Mutating a minibinder against the ChsH2 C-terminal OB-fold domain-containing protein

The target is a bacterial ChsH2 C-terminal OB-fold domain-containing protein.

Target sequence: MPPEVLSAPLIVEFPFTRSTGPVLGAFLTGLRERVVLGARGSDGRVLCPPAEYDPVTAEELTELVPLGRLGTVTTWAWNERPRPYQPLDTPFAWVLVRLDGADTALLHALDAPRHAVHTGLRVAIRWAEERSGAITDIACFEPAPDTAEGPAV

Starting binder, the first reference: GANNYDYFWFDKQVALQIARAVIRLIEAALDVEVRIVEIEEEEEPSPDEDDPNYVTGTFRMTAQLEIRRRRR

Modelled complex:
């Protein structure tokens, strides 16, 4: 028989407790200045975005490292109907991007046509023109202009 | 620092990373291809009356999946 497509929901639900902390504050303040900070855990992994505590050891993260604007799409989901307050007002991909130098991935919108989006796509940060120290200081990601430069990585 | 929108954004990021991990397990266990075709999320934060920088609540994301058998 031809392939069958099944449809099902996956629900991810968790309780949270949050407070303002110095690591996330530094990360957001850095965005105002077009600096993306990661945090190095005790195992040497670099988390971006950083957390206040290492998710493996629960120790406080104290070493902040600057990262570049280039990264790789690790996961994506198409958003056909953007909602108010979302980064883009035309259809776009939600992406998890692992920035060069990081061992985890940062969520943002990718401004690209649906057919161009795939895991492994090289992307670059497009900065917002007005920045206030918020996640929206990154306007979105966009495909990297030199994606053909694969062997030099 | 961080406002409620920034925290909501980070919760969405955690949820999507969890969904990716679950999807890869499903693909391996059932020999299928799984794609996320739609995401919808919400949370109801409740600021602490005594500490306005302290917020609790529950985050929920629903990811609509399409599941296909791998070609033979």
């Amino acid at each position: 028989m031809p392939p069958e497509v099944l449809s099902a929901p996956l629900i991810v639900e968790f309780p949270f407790t949050r407070s303002t902390g110095p690591v996330l504050g530094a990360f957001l303040t850095g965005l105002r200045e077009r600096v993306v900070l990661g945090a190095r855990g005790s195992d040497g992994r670099v988390l971006c975005p950083p957390a206040e505590y290492d998710p493996v050891t629960a120790e406080e993260l104290t070493e902040l490292v600057p990262l570049g604007r280039l990264g790789t799409v690790t996961t994506w989901a198409w958003n056909e109907r953007p909602r108010p307050y979302q980064p883009l007002d035309t259809p776009f991909a939600w992406v998890l991007v692992r920035l060069d130098g990081a061992d985890t991935a940062l969520l943002h919108a990718l401004d690209a046509p649906r057919h161009a989006v795939h895991t492994g796509l090289r992307v670059a940060i497009r900065w917002a023109e007005e920045r206030s120290g918020a996640i929206t200081d990154i306007a979105c990601f966009e495909p990297a202009p030199d994606t053909a430069e694969g062997p030099a990585v | 620092g961080a406002n409620n929108y920034d925290y909501f954004w980070f919760d969405k990021q955690v949820a999507l990373q969890i969904a990716r991990a679950v999807i890869r397990l499903i693909e391996a266990a059932l020999d299928v291809e799984v794609r996320i075709v739609e995401i919808e999320e919400e949370e109801e934060p409740s600021p602490d009356e005594d500490d306005p920088n302290y917020v609790t609540g529950t985050f929920r994301m629903t990811a609509q999946l399409e599941i296909r058998r791998r070609r033979r």

All structures here, and all gains, losses and ties in binding, are computed estimates rather than measurements.

How does predicted binding shift, if at all, with the binder mutation K12E? It shifts sharply downward. K12, in the binder's helix, rests against target L107, and with glutamate there the binder has no reliable placement. The shorter, oppositely charged side chain may cover that leucine poorly, though without a pose this remains an inference. The starting design stays the reference.

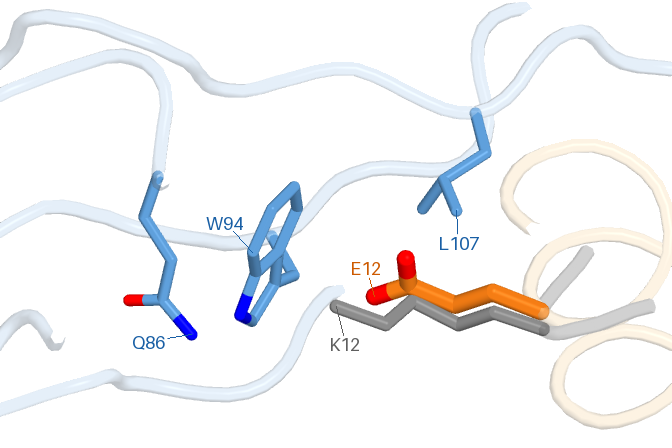
K12E laid onto the reference pose near target Q86, W94 and L107, with the old side chain gray, the new one orange and target residues blue. Here and below, any dashes link polar atoms that lie close in one sampled model; the description keeps to bonds found in a majority of the models.

Would T56M count as an affinity-maturing mutation? No, it erodes predicted affinity. T56, in the binder's second strand, sits against target T17, whereas methionine only grazes F16 and T17. A few contacts appear elsewhere, but binder E43 loses its packing with target F16 and its salt bridge to R18. A compact, branched threonine probably suits this strand position better, and it is kept.

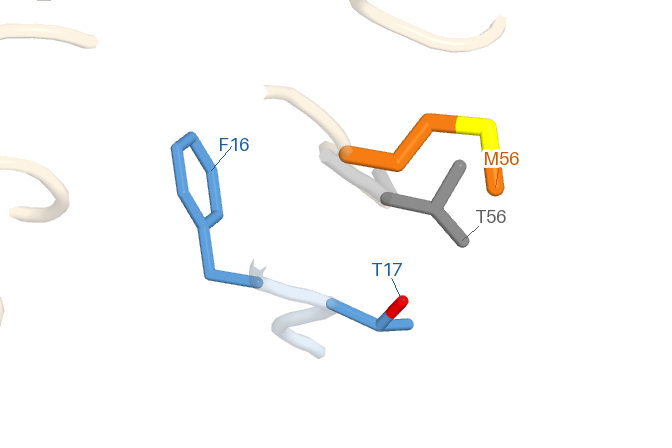
T56M beside target F16 and T17.

Does the variant with A2F, T58F and L65N hold the target as well as before? No, it is predicted to hold far less well and is dropped. In the reference, binder A2 brushes target L28, binder T58 lies against target E13, and binder L65 pairs its backbone with target A8 while covering L10. The variant has no dependable pose. Placing polar asparagine beside a target leucine is a plausible cause, but either new phenylalanine could contribute.

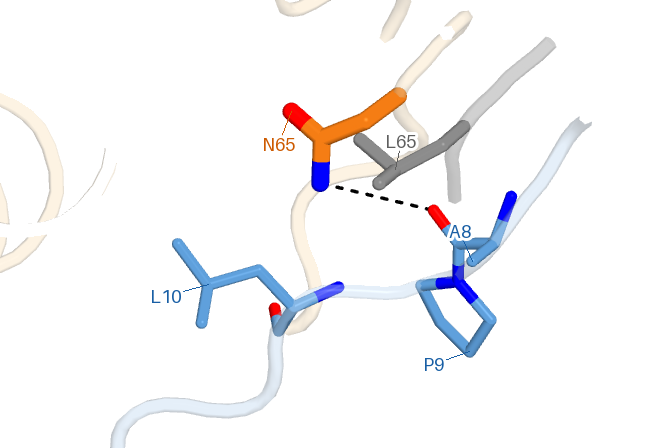
L65N beside target A8, P9 and L10.

Does the E38D variant lose affinity for the target? No, it gains a great deal of predicted affinity. E38, in the binder's first strand, scarcely meets target W78. Aspartate pairs backbone to backbone with W78, hydrogen bonds to the backbones of target E80 and R81, rests against E80 and forms a salt bridge with R81. The binder's helix also adds packing against target W94, L96 and L10, while losing a contact with F27.

Because the charge is unchanged, geometry is the likely explanation: a side chain shorter by one carbon seems to let the strand approach while its carboxylate engages the target loop. This variant becomes the reference.

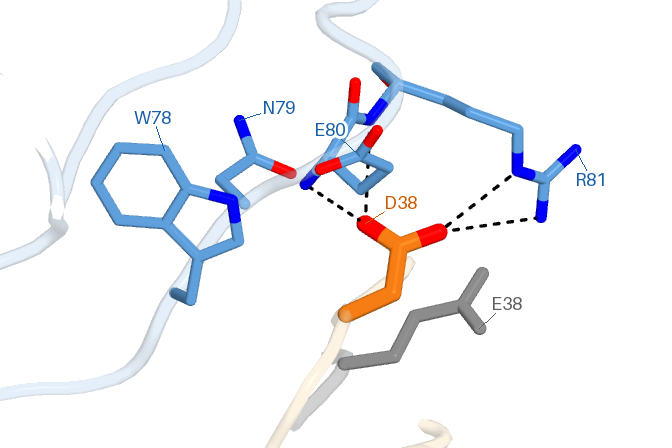
E38D with target W78, N79, E80 and R81.

Which way, if any, does binding move with Y5Q, Y7H and M61F? It is predicted to move down, leaving the reference unchanged. Early in the binder's helix, Y5 hydrogen bonds to the backbone of target Y85 and lies over I135 and T136, while glutamine merely skims Y85. Binder H7 stays on target R18 but lacks the tyrosine's contacts with L24 and S19. In the second strand, F61 keeps the backbone bond to target V12 and adds packing there. Losing the two tyrosines seems to outweigh that addition, although the effects are not separated.

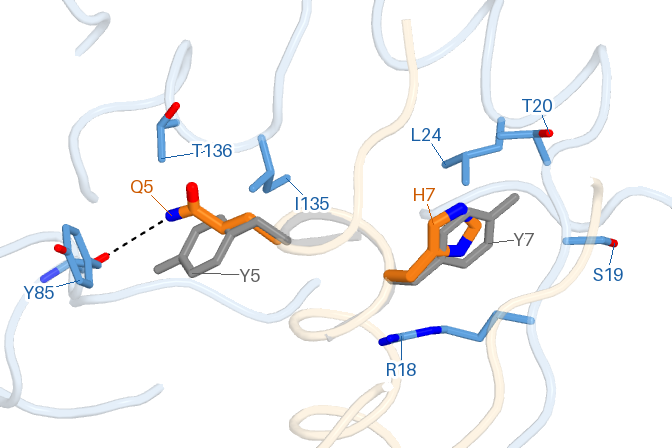
Y7H and Y5Q among target R18, S19, L24, Y85, I135 and T136.

Would F10G, L16M and R60I together mature affinity? No, they erode computed affinity severely and are discarded. Binder F10 reaches from the helix to target L24 and P49, and glycine keeps no stable contact. Binder position 16 trades target L96 for A77, while position 60, in the second strand, retains target E13 but gives up I11. F10G is the natural suspect, since it removes a hydrophobic ring and glycine tends to destabilize helices, but it is not tested alone.

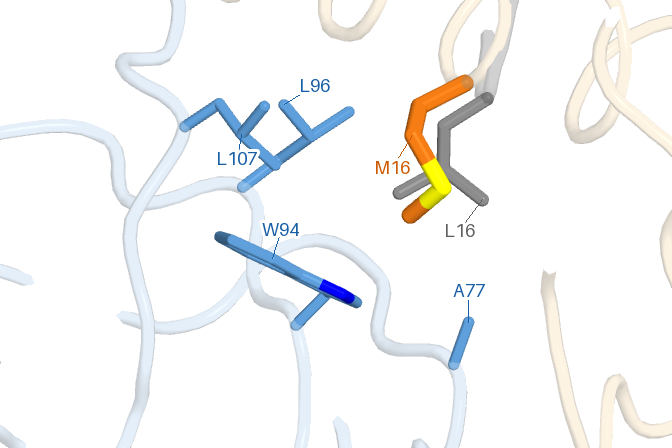
L16M near target A77, W94, L96 and L107.

With D6Y, W9V and F10Y, does the binder still grip the target as well? No, its predicted grip is much weaker, and no trustworthy pose emerges. In the reference helix, D6 touches target L28 and hydrogen bonds to the backbone of I135. Binder W9 nestles among target P87, W94, L107, H108 and I135 and bonds to the L107 backbone, while binder F10 meets target L24 and P49. Valine probably underfills the tryptophan's pocket, and the tyrosines may crowd their sites. The reference stands.

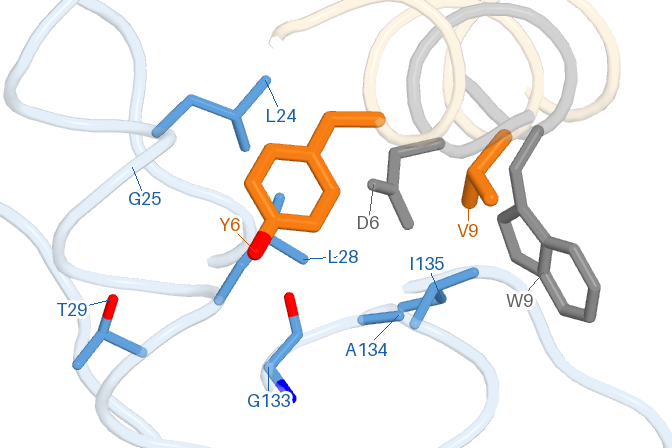
W9V and D6Y laid onto the reference pose, with target L24, L28, A134 and I135.

Does the variant carrying N4R, L65V and I67V lose affinity? Yes, the predicted loss is large, and it is set aside. Binder N4 has only a glancing contact with target R18, and arginine makes no lasting one. Both valines preserve the second strand's backbone pairing, but binder position 65 now leans on target A8 instead of L10. Binder Y5 also loses its bond to target Y85 and its packing on I135. Valine may be too short to cover L10, or arginine may unsettle the start of the helix near a like charge.

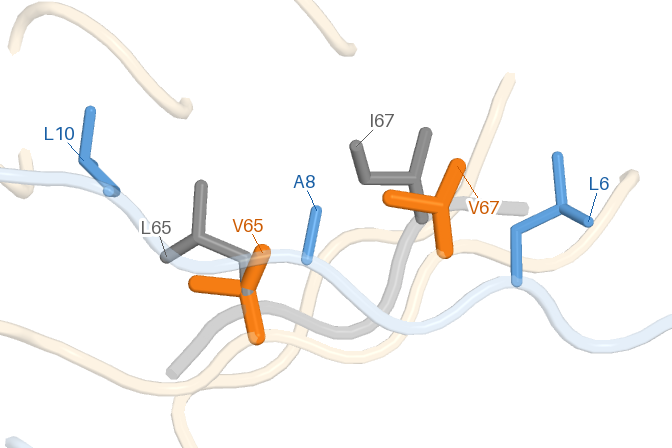
L65V and I67V alongside target L6, A8 and L10.

How does binding respond to Q13R, I67V and R68K? It falls steeply in the prediction, so the reference remains. Q13, in the binder's helix, fits among target P49, L96, L106 and L107 and hydrogen bonds to the backbones of A105 and L107. In the second strand, binder I67 pairs with target L6 and binder R68 touches target V5. The variant cannot be placed with confidence. The strand mutations are conservative, so suspicion falls mainly on putting a long, charged arginine into a largely nonpolar site suited to a neutral amide.

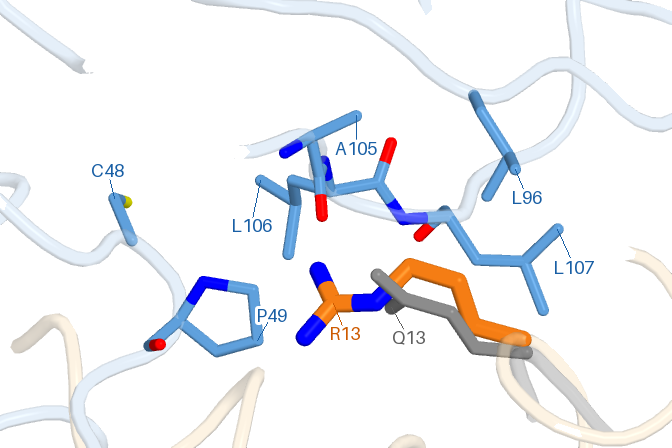
Q13R laid onto the reference pose among target P49, L96, A105, L106 and L107.

Is F59Y an affinity-maturing mutation? No, modelled affinity declines, and phenylalanine stays. F59, in the binder's second strand, pairs with the backbone of target F14 and contacts both F14 and F16. Tyrosine keeps F14 but loses F16, and several helix contacts rearrange. The only added group is a hydroxyl, which suggests that this aromatic patch prefers a fully nonpolar ring.

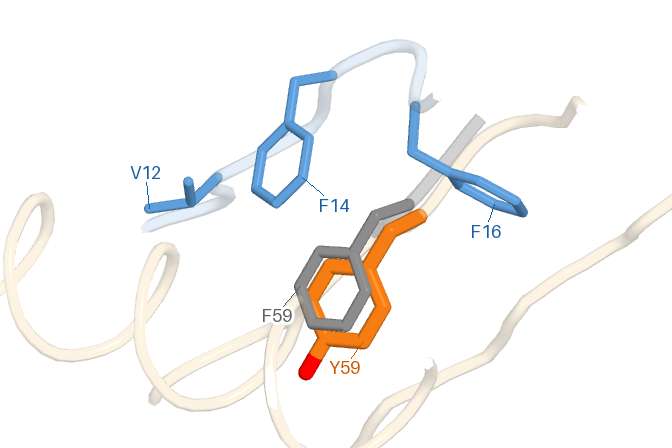
F59Y with target V12, F14 and F16.

Does the Y7S variant hold on as well as the reference? No, it is predicted to hold less well and is not kept. Binder Y7 lies against target R18 and L24 and hydrogen bonds to the backbone of S19, whereas serine hardly reaches R18. Nearby, binder Y5 loses target T136. Serine still offers a hydroxyl, but apparently lacks the reach and surface that the ring provides.

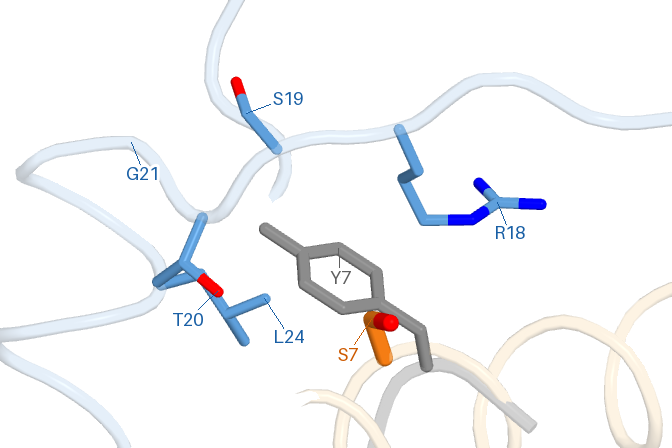
Y7S near target R18, S19, T20 and L24.

Is affinity lost with W9R, D11N and E43M? Yes, predicted affinity drops heavily, and the reference holds. Binder R9 still contacts target P87, W94 and I135 and bonds to H108, but loses both the packing and the hydrogen bond with L107. Binder D11, in the helix, and E43, in a loop, each surrender a salt bridge to target R18. Asparagine hydrogen bonds to R18 instead, and both new residues touch target F16. Burying a charge in the tryptophan's pocket is probably costly, though removing both salt bridges may also matter.

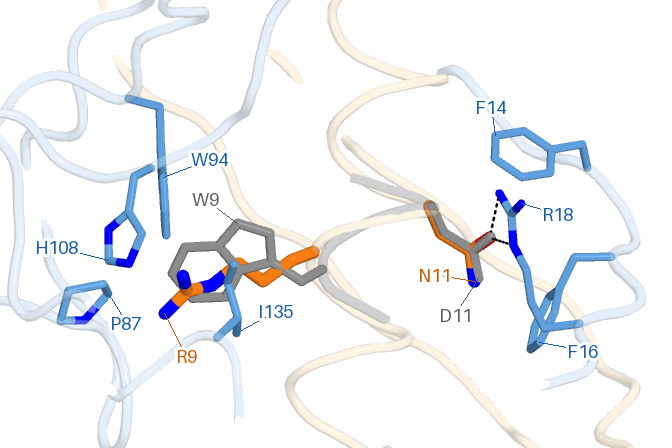
W9R and D11N with target F14, F16, R18, P87, W94, H108 and I135.

What shift in binding, if any, follows D6I, V22M and A63L? The predicted shift is downward, and none is carried forward. Binder I6 contacts target L24, L28 and I135 but cannot make aspartate's hydrogen bond to the I135 backbone, and binder Y7 loses its bond to target S19. M22 in the helix keeps target L10, which L63 in the second strand now also covers. The extra hydrophobic contact may fail to repay the lost hydrogen bonds, or the two larger side chains may crowd L10.

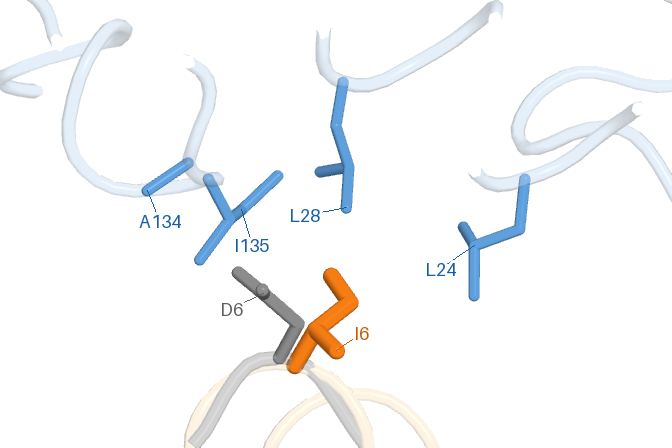
D6I among target L24, L28, A134 and I135.

Would D11N, R20M and V55A be considered affinity-maturing? Yes, together they improve predicted affinity. Binder N11 gives up the salt bridge to target R18 and lies against F16 as well as F14. Further along the helix, M20 loses arginine's hydrogen bonds to target T75 and W76 and only brushes them. In a binder loop, A55 keeps the backbone bond to target R18 without valine's packing. Binder Y5 and Y7 gain contacts with target Y85 and T20 respectively, while some with L24 and P49 disappear.

The contacts do not clearly explain the gain. A neutral residue may sit more comfortably by the target's phenylalanines, but no single mutation can be credited. All three join E38D in the new reference.

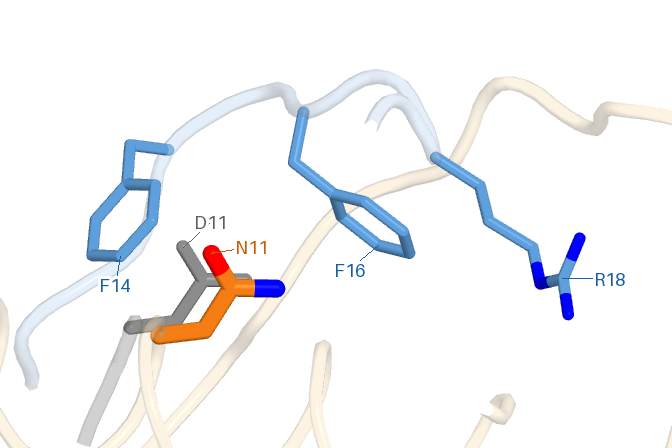
D11N beside target F14, F16 and R18.

Does the variant with Y7F, W9M and T58H keep its hold on the target? Yes, it is predicted to hold about as well, though it does not replace the reference. Binder F7 stays against target R18 and S19 but loses the bonds to T20. Binder M9 retains target W94, H108 and I135 while releasing P87 and L107, and binder H58 touches target F14 in addition to E13. Unless the histidine is masking losses, a ring at position 7 and a sizeable nonpolar side chain at position 9 seem to supply much of what is needed.

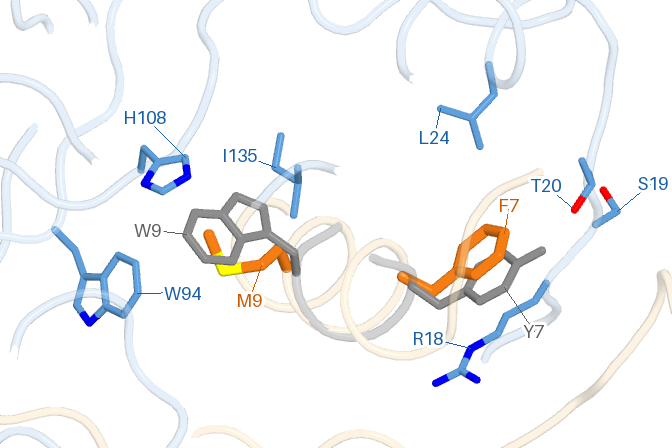
W9M and Y7F with target R18, S19, T20, W94, H108 and I135.

Does E40A cost the binder affinity? No, computed affinity is roughly preserved, and the reference is unchanged. E40, in the binder's first strand, forms a salt bridge with target R83, while alanine just grazes R83 and Y85. The bridge appears to be worth little, perhaps because binder D38 also pairs with R83 in the reference.

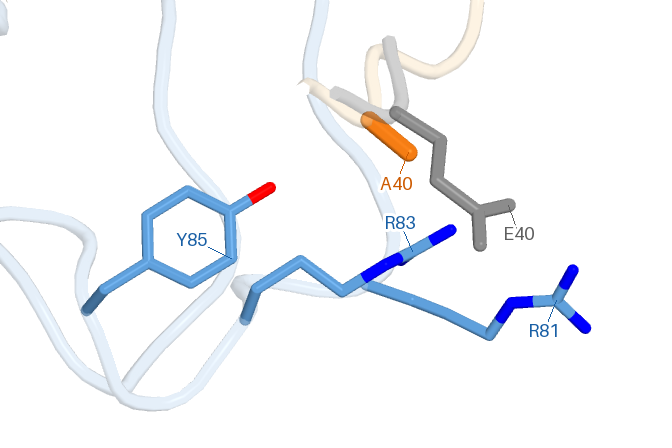
E40A near target R81, R83 and Y85.

How does binding shift, if at all, with Y54R? It shows no appreciable predicted shift, so tyrosine stays. This binder loop residue exchanges contact with target R18 for T17. Elsewhere, binder I39 gains target Q86 and W94, while the helix loses some packing on target Y85 and F14. These exchanges may simply balance out.

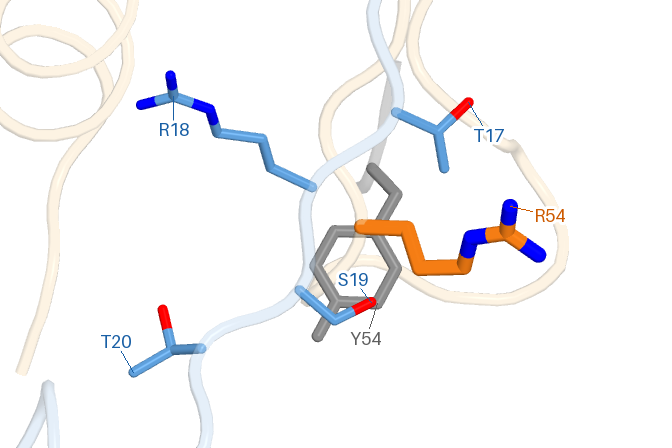
Y54R beside target T17, R18, S19 and T20.

The best design overall carries D11N, R20M, E38D and V55A. It is predicted to bind far better than the starting binder, with a confidently modelled interface.

Final sequence: GANNYDYFWFNKQVALQIAMAVIRLIEAALDVEVRIVDIEEEEEPSPDEDDPNYATGTFRMTAQLEIRRRRR

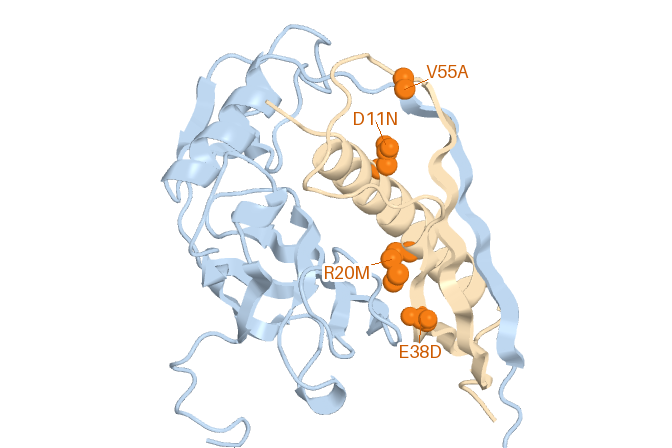
The final complex, with the target pale blue, the binder pale orange and the side chains changed by D11N, R20M, E38D and V55A as orange spheres.

The predictions favor a binder that engages this target with a helix and two strands. In the helix, they favor a large nonpolar side chain at position 9 for the pocket around target W94, H108 and I135, where tryptophan makes the fullest contact and methionine appears tolerable. Position 7 does best with tyrosine or phenylalanine against target R18, and position 12 prefers lysine to glutamate. Binder Y5, D6, F10 and Q13 look worth keeping for their packing or their bonds to the target backbone, although that evidence comes from combined mutations.

In the first strand, the clearest preference is for aspartate at position 38, facing target W78, E80 and R81. The second strand and the loop before it pair with the target backbone from L6 to R18, with threonine favored at binder position 56, phenylalanine at 59 and probably leucine at 65. Binder N11, M20 and A55 are favored as a set, while positions 40 and 54 tolerate the replacements tried.

The predictions argue against charge at binder positions 9 and 13, very small residues in place of the helix's aromatic rings, and polar groups at positions 59 and 65, with the caveat that many of these changes are tested only in combination. Close fit and hydrogen bonds to the target backbone appear to be better guides to predicted affinity than the mere presence of a salt bridge.